The target is a DUF3024 domain-containing protein.

Target sequence: MAPWVYDPQSGGVKIPPRIFDEICKKAEIFASSRAWYPKTQLKLRFKSQFCYVDTFEEGDLRLMPLCRLRHFNQERWSFAVFTYGNERYEPCWFPDGKSEGTLEAALEVCEQFIV

Starting minibinder: QKESGEEEEEERRYERRRERAEQKQLELAQEFLEALQNGHDDESVDEFYGRLQIFIPLLKQYLKKLQQ

Here is the predicted structure of the unmutated complex.
Amino acid sequence: MAPWVYDPQSGGVKIPPRIFDEICKKAEIFASSRAWYPKTQLKLRFKSQFCYVDTFEEGDLRLMPLCRLRHFNQERWSFAVFTYGNERYEPCWFPDGKSEGTLEAALEVCEQFIV
Amino acid sequence: QKESGEEEEEERRYERRRERAEQKQLELAQEFLEALQNGHDDESVDEFYGRLQIFIPLLKQYLKKLQQ
């Protein structure tokens, strides 16, 4: 896909329930190496082709949306960042201009927004 | 009622976190706009393009704030 082509987020493949734990493990391994961990932690929720990633701090009862990942296969994801001013998930791209990449690459972009 | 007071405190804590998250997103958008305005000569086209792709959602949020 050309880097400047507008892609309003479409498609994806339902995440098989049998891989939910593997996805959660990948996210936890990623988080455990980051400077914001363990004060801030990730919580994942699955719905059809989507994995919603929320953040929380120890003791918090409410989760803060971070991003929504869209599954194509275990190695191919797109994502949208939650913007608080618009209160919605906005499509985002990887630094190389591609609309798809790894789960960890998407999290690496989104972690800049963790407060 | 004691439970209602705890719910109000939880809401205040959550709202403060939301405000910090929005402010962080606006700051990142502002930093990108300042870099663009200053014309950083040592940045390749590919590096600039990568930053643009990441900041599109933040720029949309920033533009909405300017329209208020």
């Amino acid at each position: 896909m050309a880097p400047w082509v507008y892609d309003p987020q479409s498609g994806g493949v339902k995440i098989p329930p049998r891989i939910f734990d593997e996805i959660c493990k990948k996210a936890e391994i990623f988080a455990s190496s980051r400077a914001w961990y363990p004060k801030t932690q990730l919580k994942l929720r699955f719905k059809s082709q989507f994995c919603y990633v929320d953040t929380f701090e120890e003791g918090d009862l409410r989760l803060m949306p971070l991003c929504r990942l869209r599954h194509f296969n275990q190695e191919r994801w797109s994502f949208a960042v939650f913007t608080y001013g618009n209160e919605r998930y906005e499509p985002c791209w990887f630094p190389d201009g591609k609309s798809e990449g790894t789960l960890e690459a998407a999290l690496e972009v989104c972690e800049q927004f963790i407060v | 009622q004691k439970e209602s007071g705890e719910e109000e405190e939880e809401e205040r804590r959550y709202e403060r976190r939301r405000e910090r998250a929005e402010q962080k997103q606006l700051e990142l958008a502002q930093e990108f706009l300042e870099a663009l305005q200053n014309g950083h000569d040592d940045e390749s086209v590919d590096e600039f393009y990568g930053r643009l792709q990441i900041f599109i959602p933040l720029l949309k949020q920033y533009l909405k704030k300017l329209q208020q």

Every structure and outcome here is a computed prediction, and none has been measured in the lab.

## Trial 1: Positions 17, 22 and 61

The binder takes lysine in place of Arg17, tyrosine in place of Glu22 and glutamate in place of Gln61. Predicted binding is stronger, so this becomes the incumbent, the best design so far and the base for further swaps.

Lys17 keeps arginine's salt bridges to target Glu57 and Asp60, and Tyr22 lies against target Tyr84 and Gly85 as glutamate did. Glu61 trades a hydrogen bond to the target's Tyr84 backbone for one to Thr83. No single swap can take the credit.

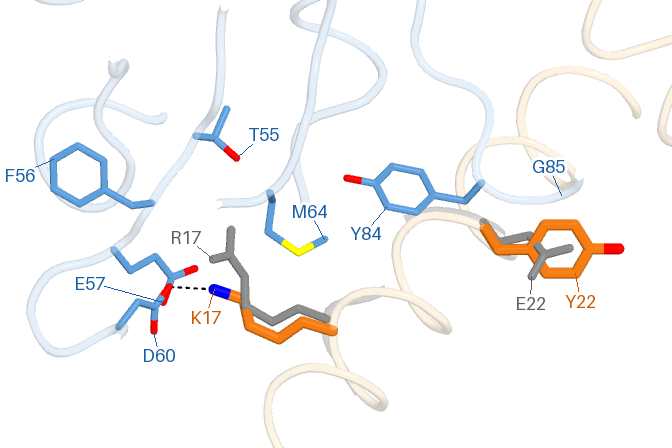
Lysine in place of Arg17 and tyrosine in place of Glu22 near target Glu57, Asp60 and Tyr84, with old side chains gray, new ones orange and target residues blue. Throughout, dashed lines are the polar contacts of just the one model drawn; only those that persist from model to model count as bonds in the text.

## Trial 2: Acids on the first helix

With aspartate in place of Tyr14, glutamate in place of Arg18, valine in place of Gly50 and serine in place of Glu61, the modelled interaction gets weaker.

Binder Tyr14 rests on target Arg62 and Met64, whereas Asp14 brings a negative charge close to target Asp60. Reversing the charge at position 18 moves its salt bridge from target Glu87 to Arg62. The whole binder shifts too, making blame hard to assign.

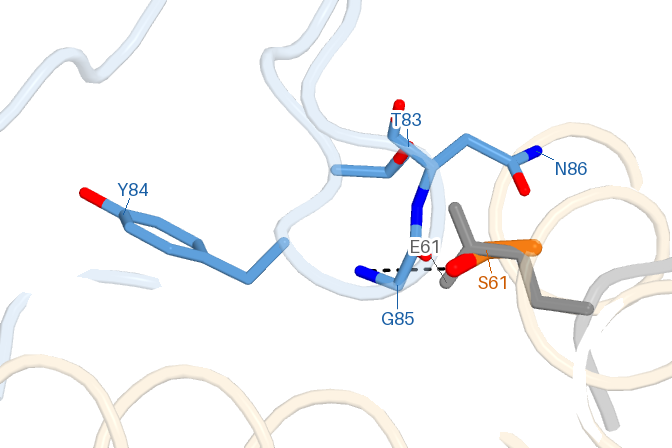
Serine in place of Glu61, beside target Thr83, Gly85 and Asn86.

## Trial 3: Positions 18 and 53 to 55

Valine in place of Arg18, glutamate in place of Gln53, tyrosine in place of Ile54 and serine in place of Phe55 are together expected to reduce affinity.

Ser55 loses phenylalanine's contact with target Phe113, and Tyr54 keeps target Val109 but lets go of Cys92. Poorer hydrophobic packing is a plausible cause, though Val18 also gives up the salt bridge to target Glu87.

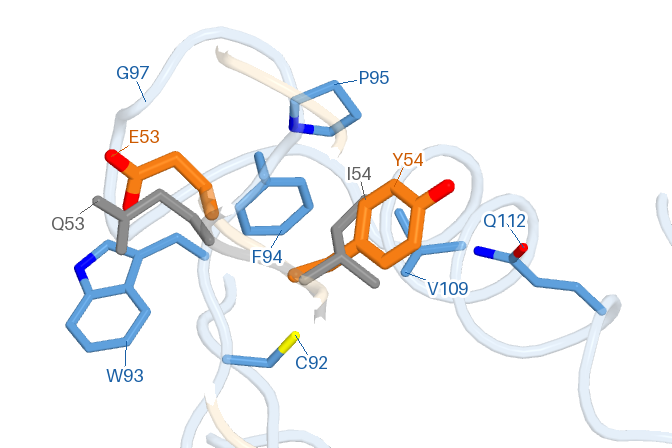
Tyrosine in place of Ile54 and glutamate in place of Gln53, with target Cys92, Trp93 and Val109.

## Trial 4: Rings on the first helix

This trial puts tryptophan in place of Glu11, tyrosine in place of Arg18 and histidine in place of Gln25. Predicted binding is much weaker.

In the incumbent, Glu11 and Arg18 pair with target Arg62 and Glu87, while Gln25 hydrogen bonds to the backbone of target Phe82 and Tyr84. The rings may disrupt these polar links, but the variant cannot be placed reliably enough to tell.

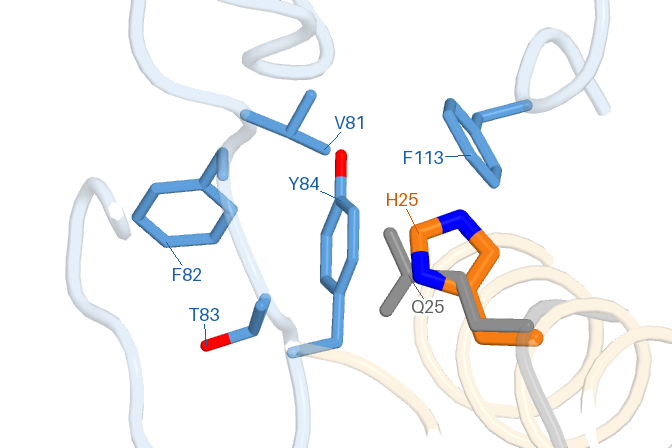
Histidine in place of Gln25, near target Phe82, Tyr84 and Phe113.

## Trial 5: Tyrosines out and in

Aspartate in place of Tyr14, arginine in place of Tyr49 and tyrosine in place of Gln53 leave predicted binding about the same, and the incumbent stays.

Asp14 forms a salt bridge with target Arg62, while binder Arg18 loses its own with target Glu87, so these changes may cancel. Position 49 has no lasting contact either way, and Tyr53 keeps glutamine's contact with target Trp93 while adding Gly97.

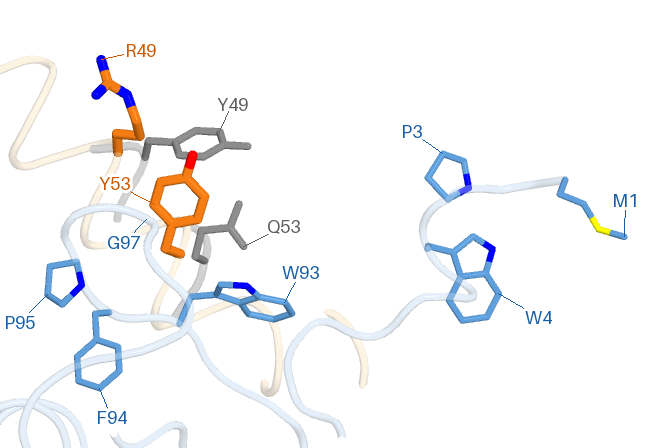
Tyrosine in place of Gln53 and arginine in place of Tyr49, with target Trp4, Trp93 and Gly97.

## Trial 6: Smaller side chains at 14 and 17

With leucine in place of Tyr14 and serine in place of Lys17, predicted binding is weaker.

Leu14 still touches target Arg62 but no longer Met64. Short, uncharged Ser17 cannot reproduce lysine's salt bridges to target Glu57 and Asp60. Although binder Arg20 picks up target Glu57, this acidic patch probably prefers a positive charge at binder position 17.

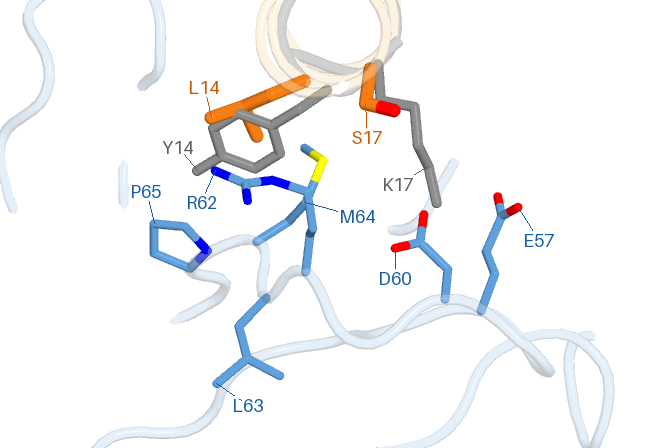
Serine in place of Lys17 and leucine in place of Tyr14, near target Glu57, Asp60, Arg62 and Met64.

## Trial 7: Positions 25 and 64

Valine in place of Gln25, along with glutamate in place of Lys64, is expected to reduce affinity sharply.

No trustworthy binding arrangement emerges, so the old contacts are the only guide. Binder Lys64 merely brushes target Asn86. Position 25 is the likelier culprit, since valine's side chain cannot hydrogen bond to the target backbone.

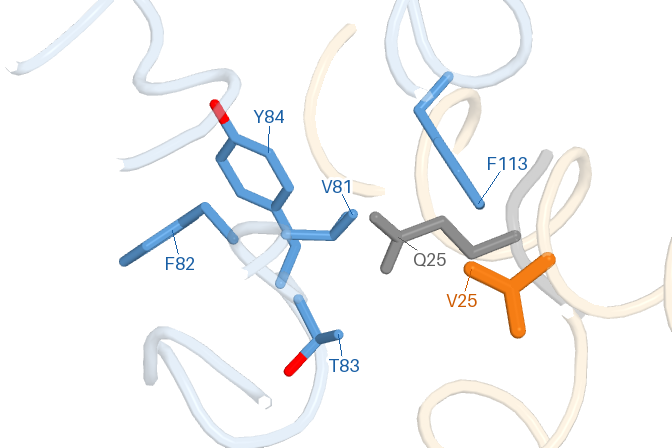
Valine in place of Gln25, beside target Phe82, Thr83 and Tyr84.

## Trial 8: Nonpolar residues at 18 and 25

Next come valine in place of Arg18 and phenylalanine in place of Gln25. The modelled interaction gets weaker.

The binder's placement is again uncertain. On chemical grounds, valine cannot pair with target Glu87, and phenylalanine lacks the amide that lets glutamine both donate and accept hydrogen bonds.

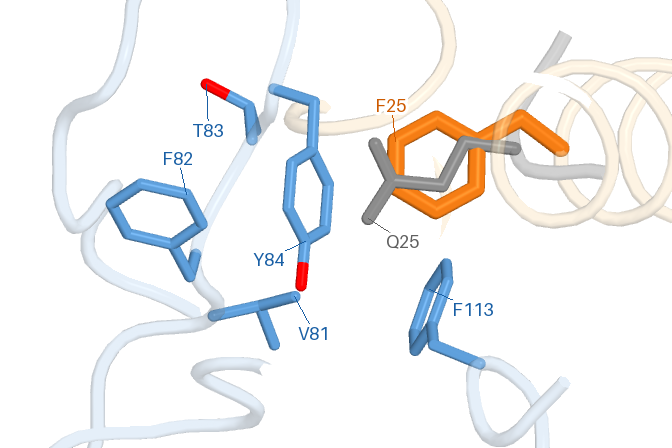
Phenylalanine in place of Gln25, with target Phe82, Tyr84 and Phe113.

## Trial 9: Revisiting 14, 18, 50 and 61

With methionine in place of Tyr14, isoleucine in place of Arg18, proline in place of Gly50 and serine in place of Glu61, expected affinity is essentially unchanged. The incumbent stays.

Flexible Met14 keeps tyrosine's partners and spreads onto target Asp60 and Leu61. Meanwhile, Ile18 loses the salt bridge to target Glu87 and Ser61 makes no lasting contact. Either those polar links are dispensable or the added packing offsets their loss.

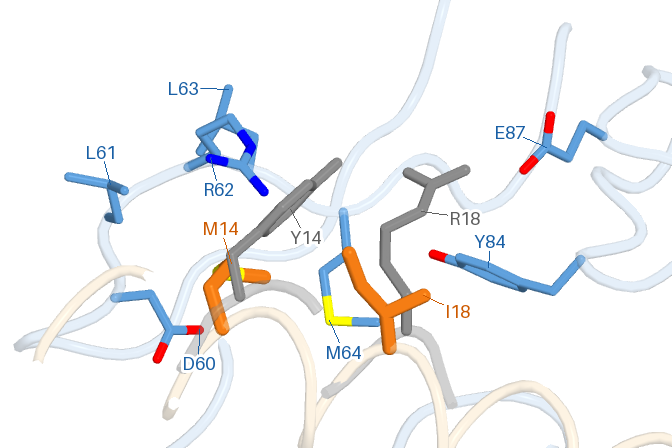
Methionine in place of Tyr14 and isoleucine in place of Arg18, near target Arg62, Met64, Tyr84 and Glu87.

## Trial 10: Aromatics on both helices

The swaps are tyrosine in place of Lys17, tryptophan in place of both Gly50 and Gln53, and tyrosine in place of Ile56. Predicted binding is far weaker.

Tyr17 removes the charge facing target Glu57 and Asp60, and the new tryptophans may crowd the surface around target Trp93. Both explanations are tentative, because the modelled complex is too uncertain to read.

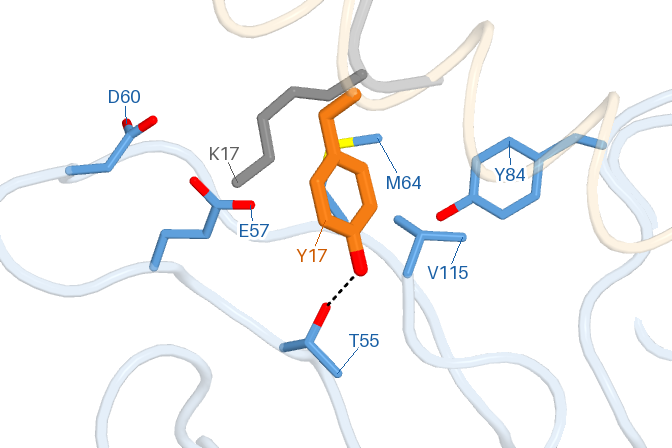
Tyrosine in place of Lys17, beside target Glu57, Asp60 and Met64.

## Trial 11: Along the second helix

Lysine in place of Gly50, tyrosine in place of Gln53, threonine in place of Ile54 and phenylalanine in place of Leu58 leave the modelled interaction about as strong as before. None is kept.

Lys50 and Thr54 now reach target Pro95, Tyr53 moves from target Trp93 to Asp96 and Gly97, and Phe58 adds target Val81 to leucine's contacts. Touching more of the target does not necessarily raise predicted affinity.

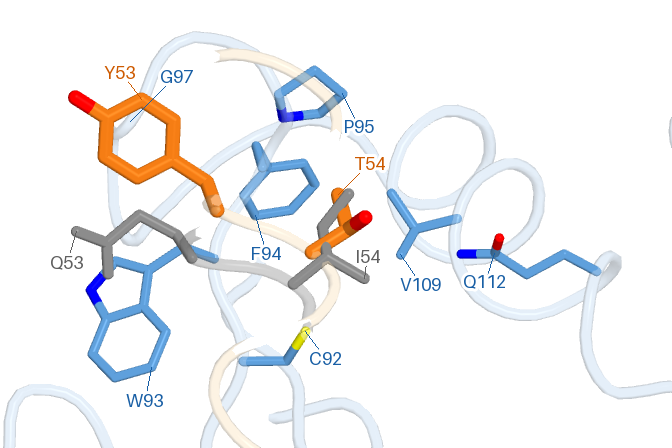
Threonine in place of Ile54 and tyrosine in place of Gln53, with target Trp93, Pro95, Gly97 and Val109.

## Trial 12: Positions 27, 41, 54 and 60

Asparagine in place of Glu27, serine in place of Asp41, threonine in place of Ile54 and arginine in place of Lys60 are expected to enhance affinity. All four pass into the new incumbent.

Where Lys60 had no lasting partner, Arg60 forms a salt bridge with target Glu90 and touches Val5, perhaps thanks to its longer reach. Thr54 stays on target Val109 and trades Cys92 for Pro95. Binder positions 27 and 41 remain off the interface, so Arg60 is an appealing explanation, though it is not tested alone.

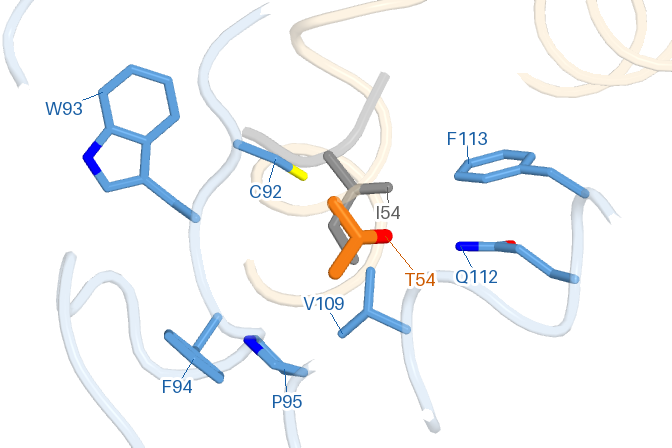
Threonine in place of Ile54, near target Cys92, Pro95 and Val109.

## Trial 13: Positions 54 and 61

With glycine in place of Thr54 and leucine in place of Glu61, predicted binding is weaker.

Lacking a side chain, Gly54 abandons target Pro95 and Val109. Leu61 still touches target Gly85 but loses the hydrogen bonds to that loop's backbone. Since trial 9 tolerates losing position 61's contacts, the gap at 54 may matter more.

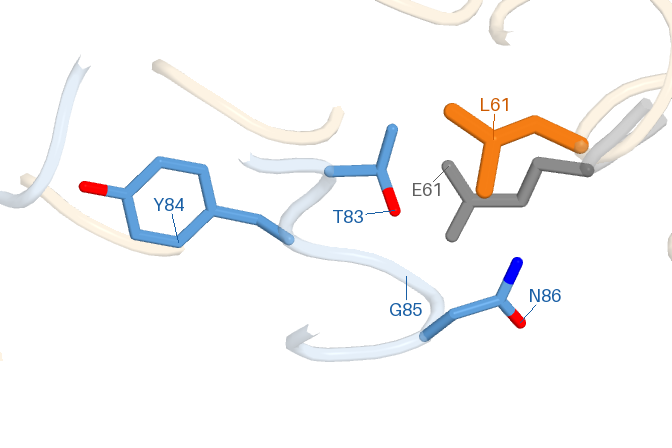
Leucine in place of Glu61, beside target Gly85 and Asn86.

## Trial 14: Positions 11, 20, 53 and 57

The binder gets aspartate in place of Glu11, tryptophan in place of Arg20, lysine in place of Gln53 and glycine in place of Pro57. Predicted binding holds roughly level, and the incumbent stays.

Asp11 preserves the salt bridge to target Arg62, Trp20 settles against target Val115, and Lys53 hydrogen bonds to the target's Gly97 backbone. Gly57 sheds proline's packing against target Val81, Glu90 and Cys92, possibly cancelling the gains.

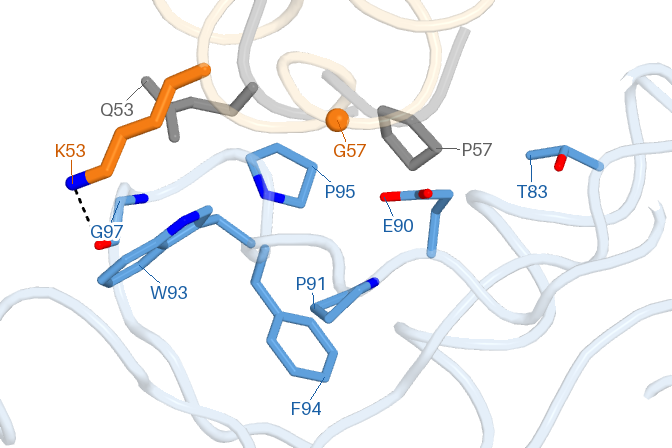
Lysine in place of Gln53 and glycine in place of Pro57, with target Glu90, Trp93 and Gly97.

## Trial 15: Positions 14, 25 and 50

With aspartate in place of Tyr14, methionine in place of Gln25 and leucine in place of Gly50, the modelled interaction gets much weaker.

The variant has no dependable docked position. Asp14 is tolerated in trial 5, as are larger residues at 50 in trials 9 and 11, which points toward Met25. Methionine roughly matches glutamine's size but lacks its amide.

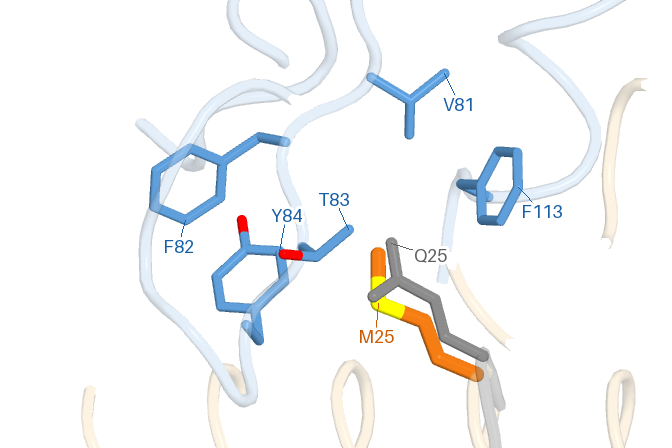
Methionine in place of Gln25, near target Phe82 and Tyr84.

## Trial 16: Positions 25 and 63

Tryptophan in place of Gln25, with isoleucine in place of Leu63, is expected to reduce affinity greatly.

Trp25 leans on target Phe113, but the hydrogen bonds to the backbone of target Phe82 and Tyr84 are gone. Binder position 63 is off the interface before and after, making this the clearest sign that packing cannot substitute for those bonds.

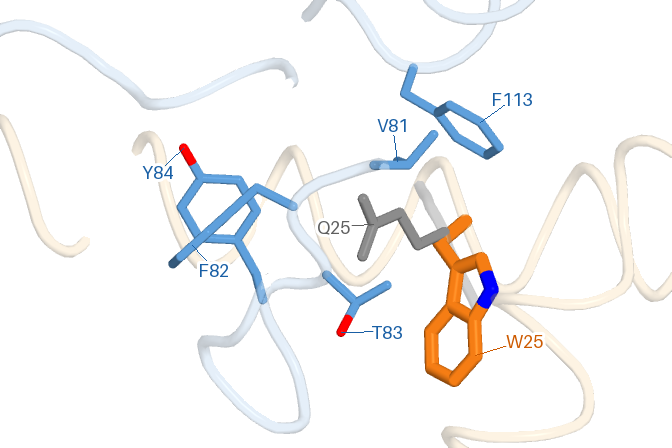
Tryptophan in place of Gln25, with target Phe82, Tyr84 and Phe113.

## Trial 17: Positions 53 and 58

With leucine in place of Gln53 and valine in place of Leu58, predicted binding is much stronger, and this design becomes the incumbent.

Gln53 rested on target Gly97, whereas Leu53 only grazes the largely nonpolar stretch around target Trp93 and Pro95. Val58 meets target Phe113 just as leucine did, and binder Glu61 loses its hold on target Asn86. These contacts do not explain so large a gain.

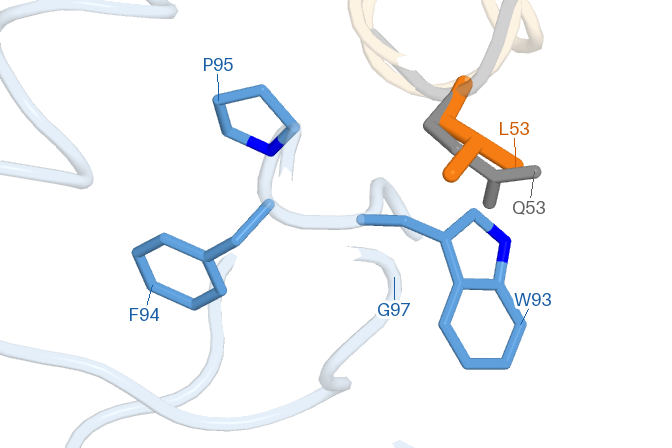
Leucine in place of Gln53, beside target Trp93, Phe94, Pro95 and Gly97.

## What the predictions favor

The design from trial 17 is the best overall, with far stronger predicted binding than the start. It carries Lys17, Tyr22 and Glu61 from trial 1, Asn27, Ser41, Thr54 and Arg60 from trial 12, and finally Leu53 and Val58.

Final sequence: QKESGEEEEEERRYERKRERAYQKQLNLAQEFLEALQNGHSDESVDEFYGRLLTFIPVLREYLKKLQQ

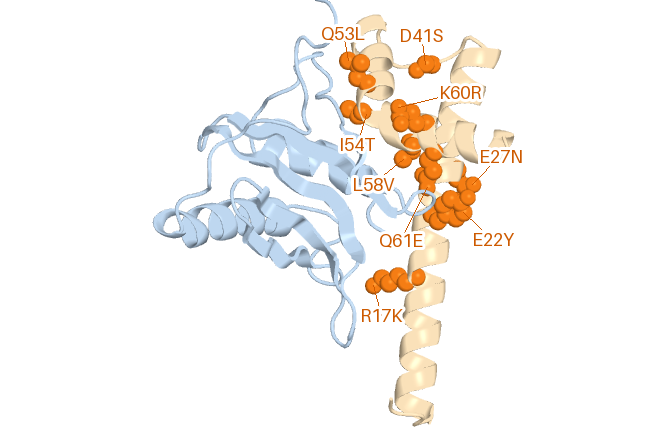
The final complex, with the target pale blue, the binder pale orange and side chains that differ from the start as orange spheres.

Above all, the predictions favor glutamine at binder position 25, hydrogen bonded to the backbone of target Phe82 and Tyr84. Every design replacing it fares worse, although each also carries other swaps. On the same helix, they favor a positive residue at 17 facing target Glu57 and Asp60, and an acid at 11 facing target Arg62. Binder positions 14 and 18 appear more forgiving.

On the binder's second helix, the favored pattern is moderately sized side chains against the target's hydrophobic surface: leucine at 53, threonine at 54 on target Pro95 and Val109, and valine at 58, which joins binder Phe55 on target Phe113. Arginine at 60 complements target Glu90.

The binder changes to avoid, judging from swaps made in combination, are removing the amide at 25 or the charge at 17, stripping the side chain at 54 or the ring at 55, and loading the interface with several large aromatics at once.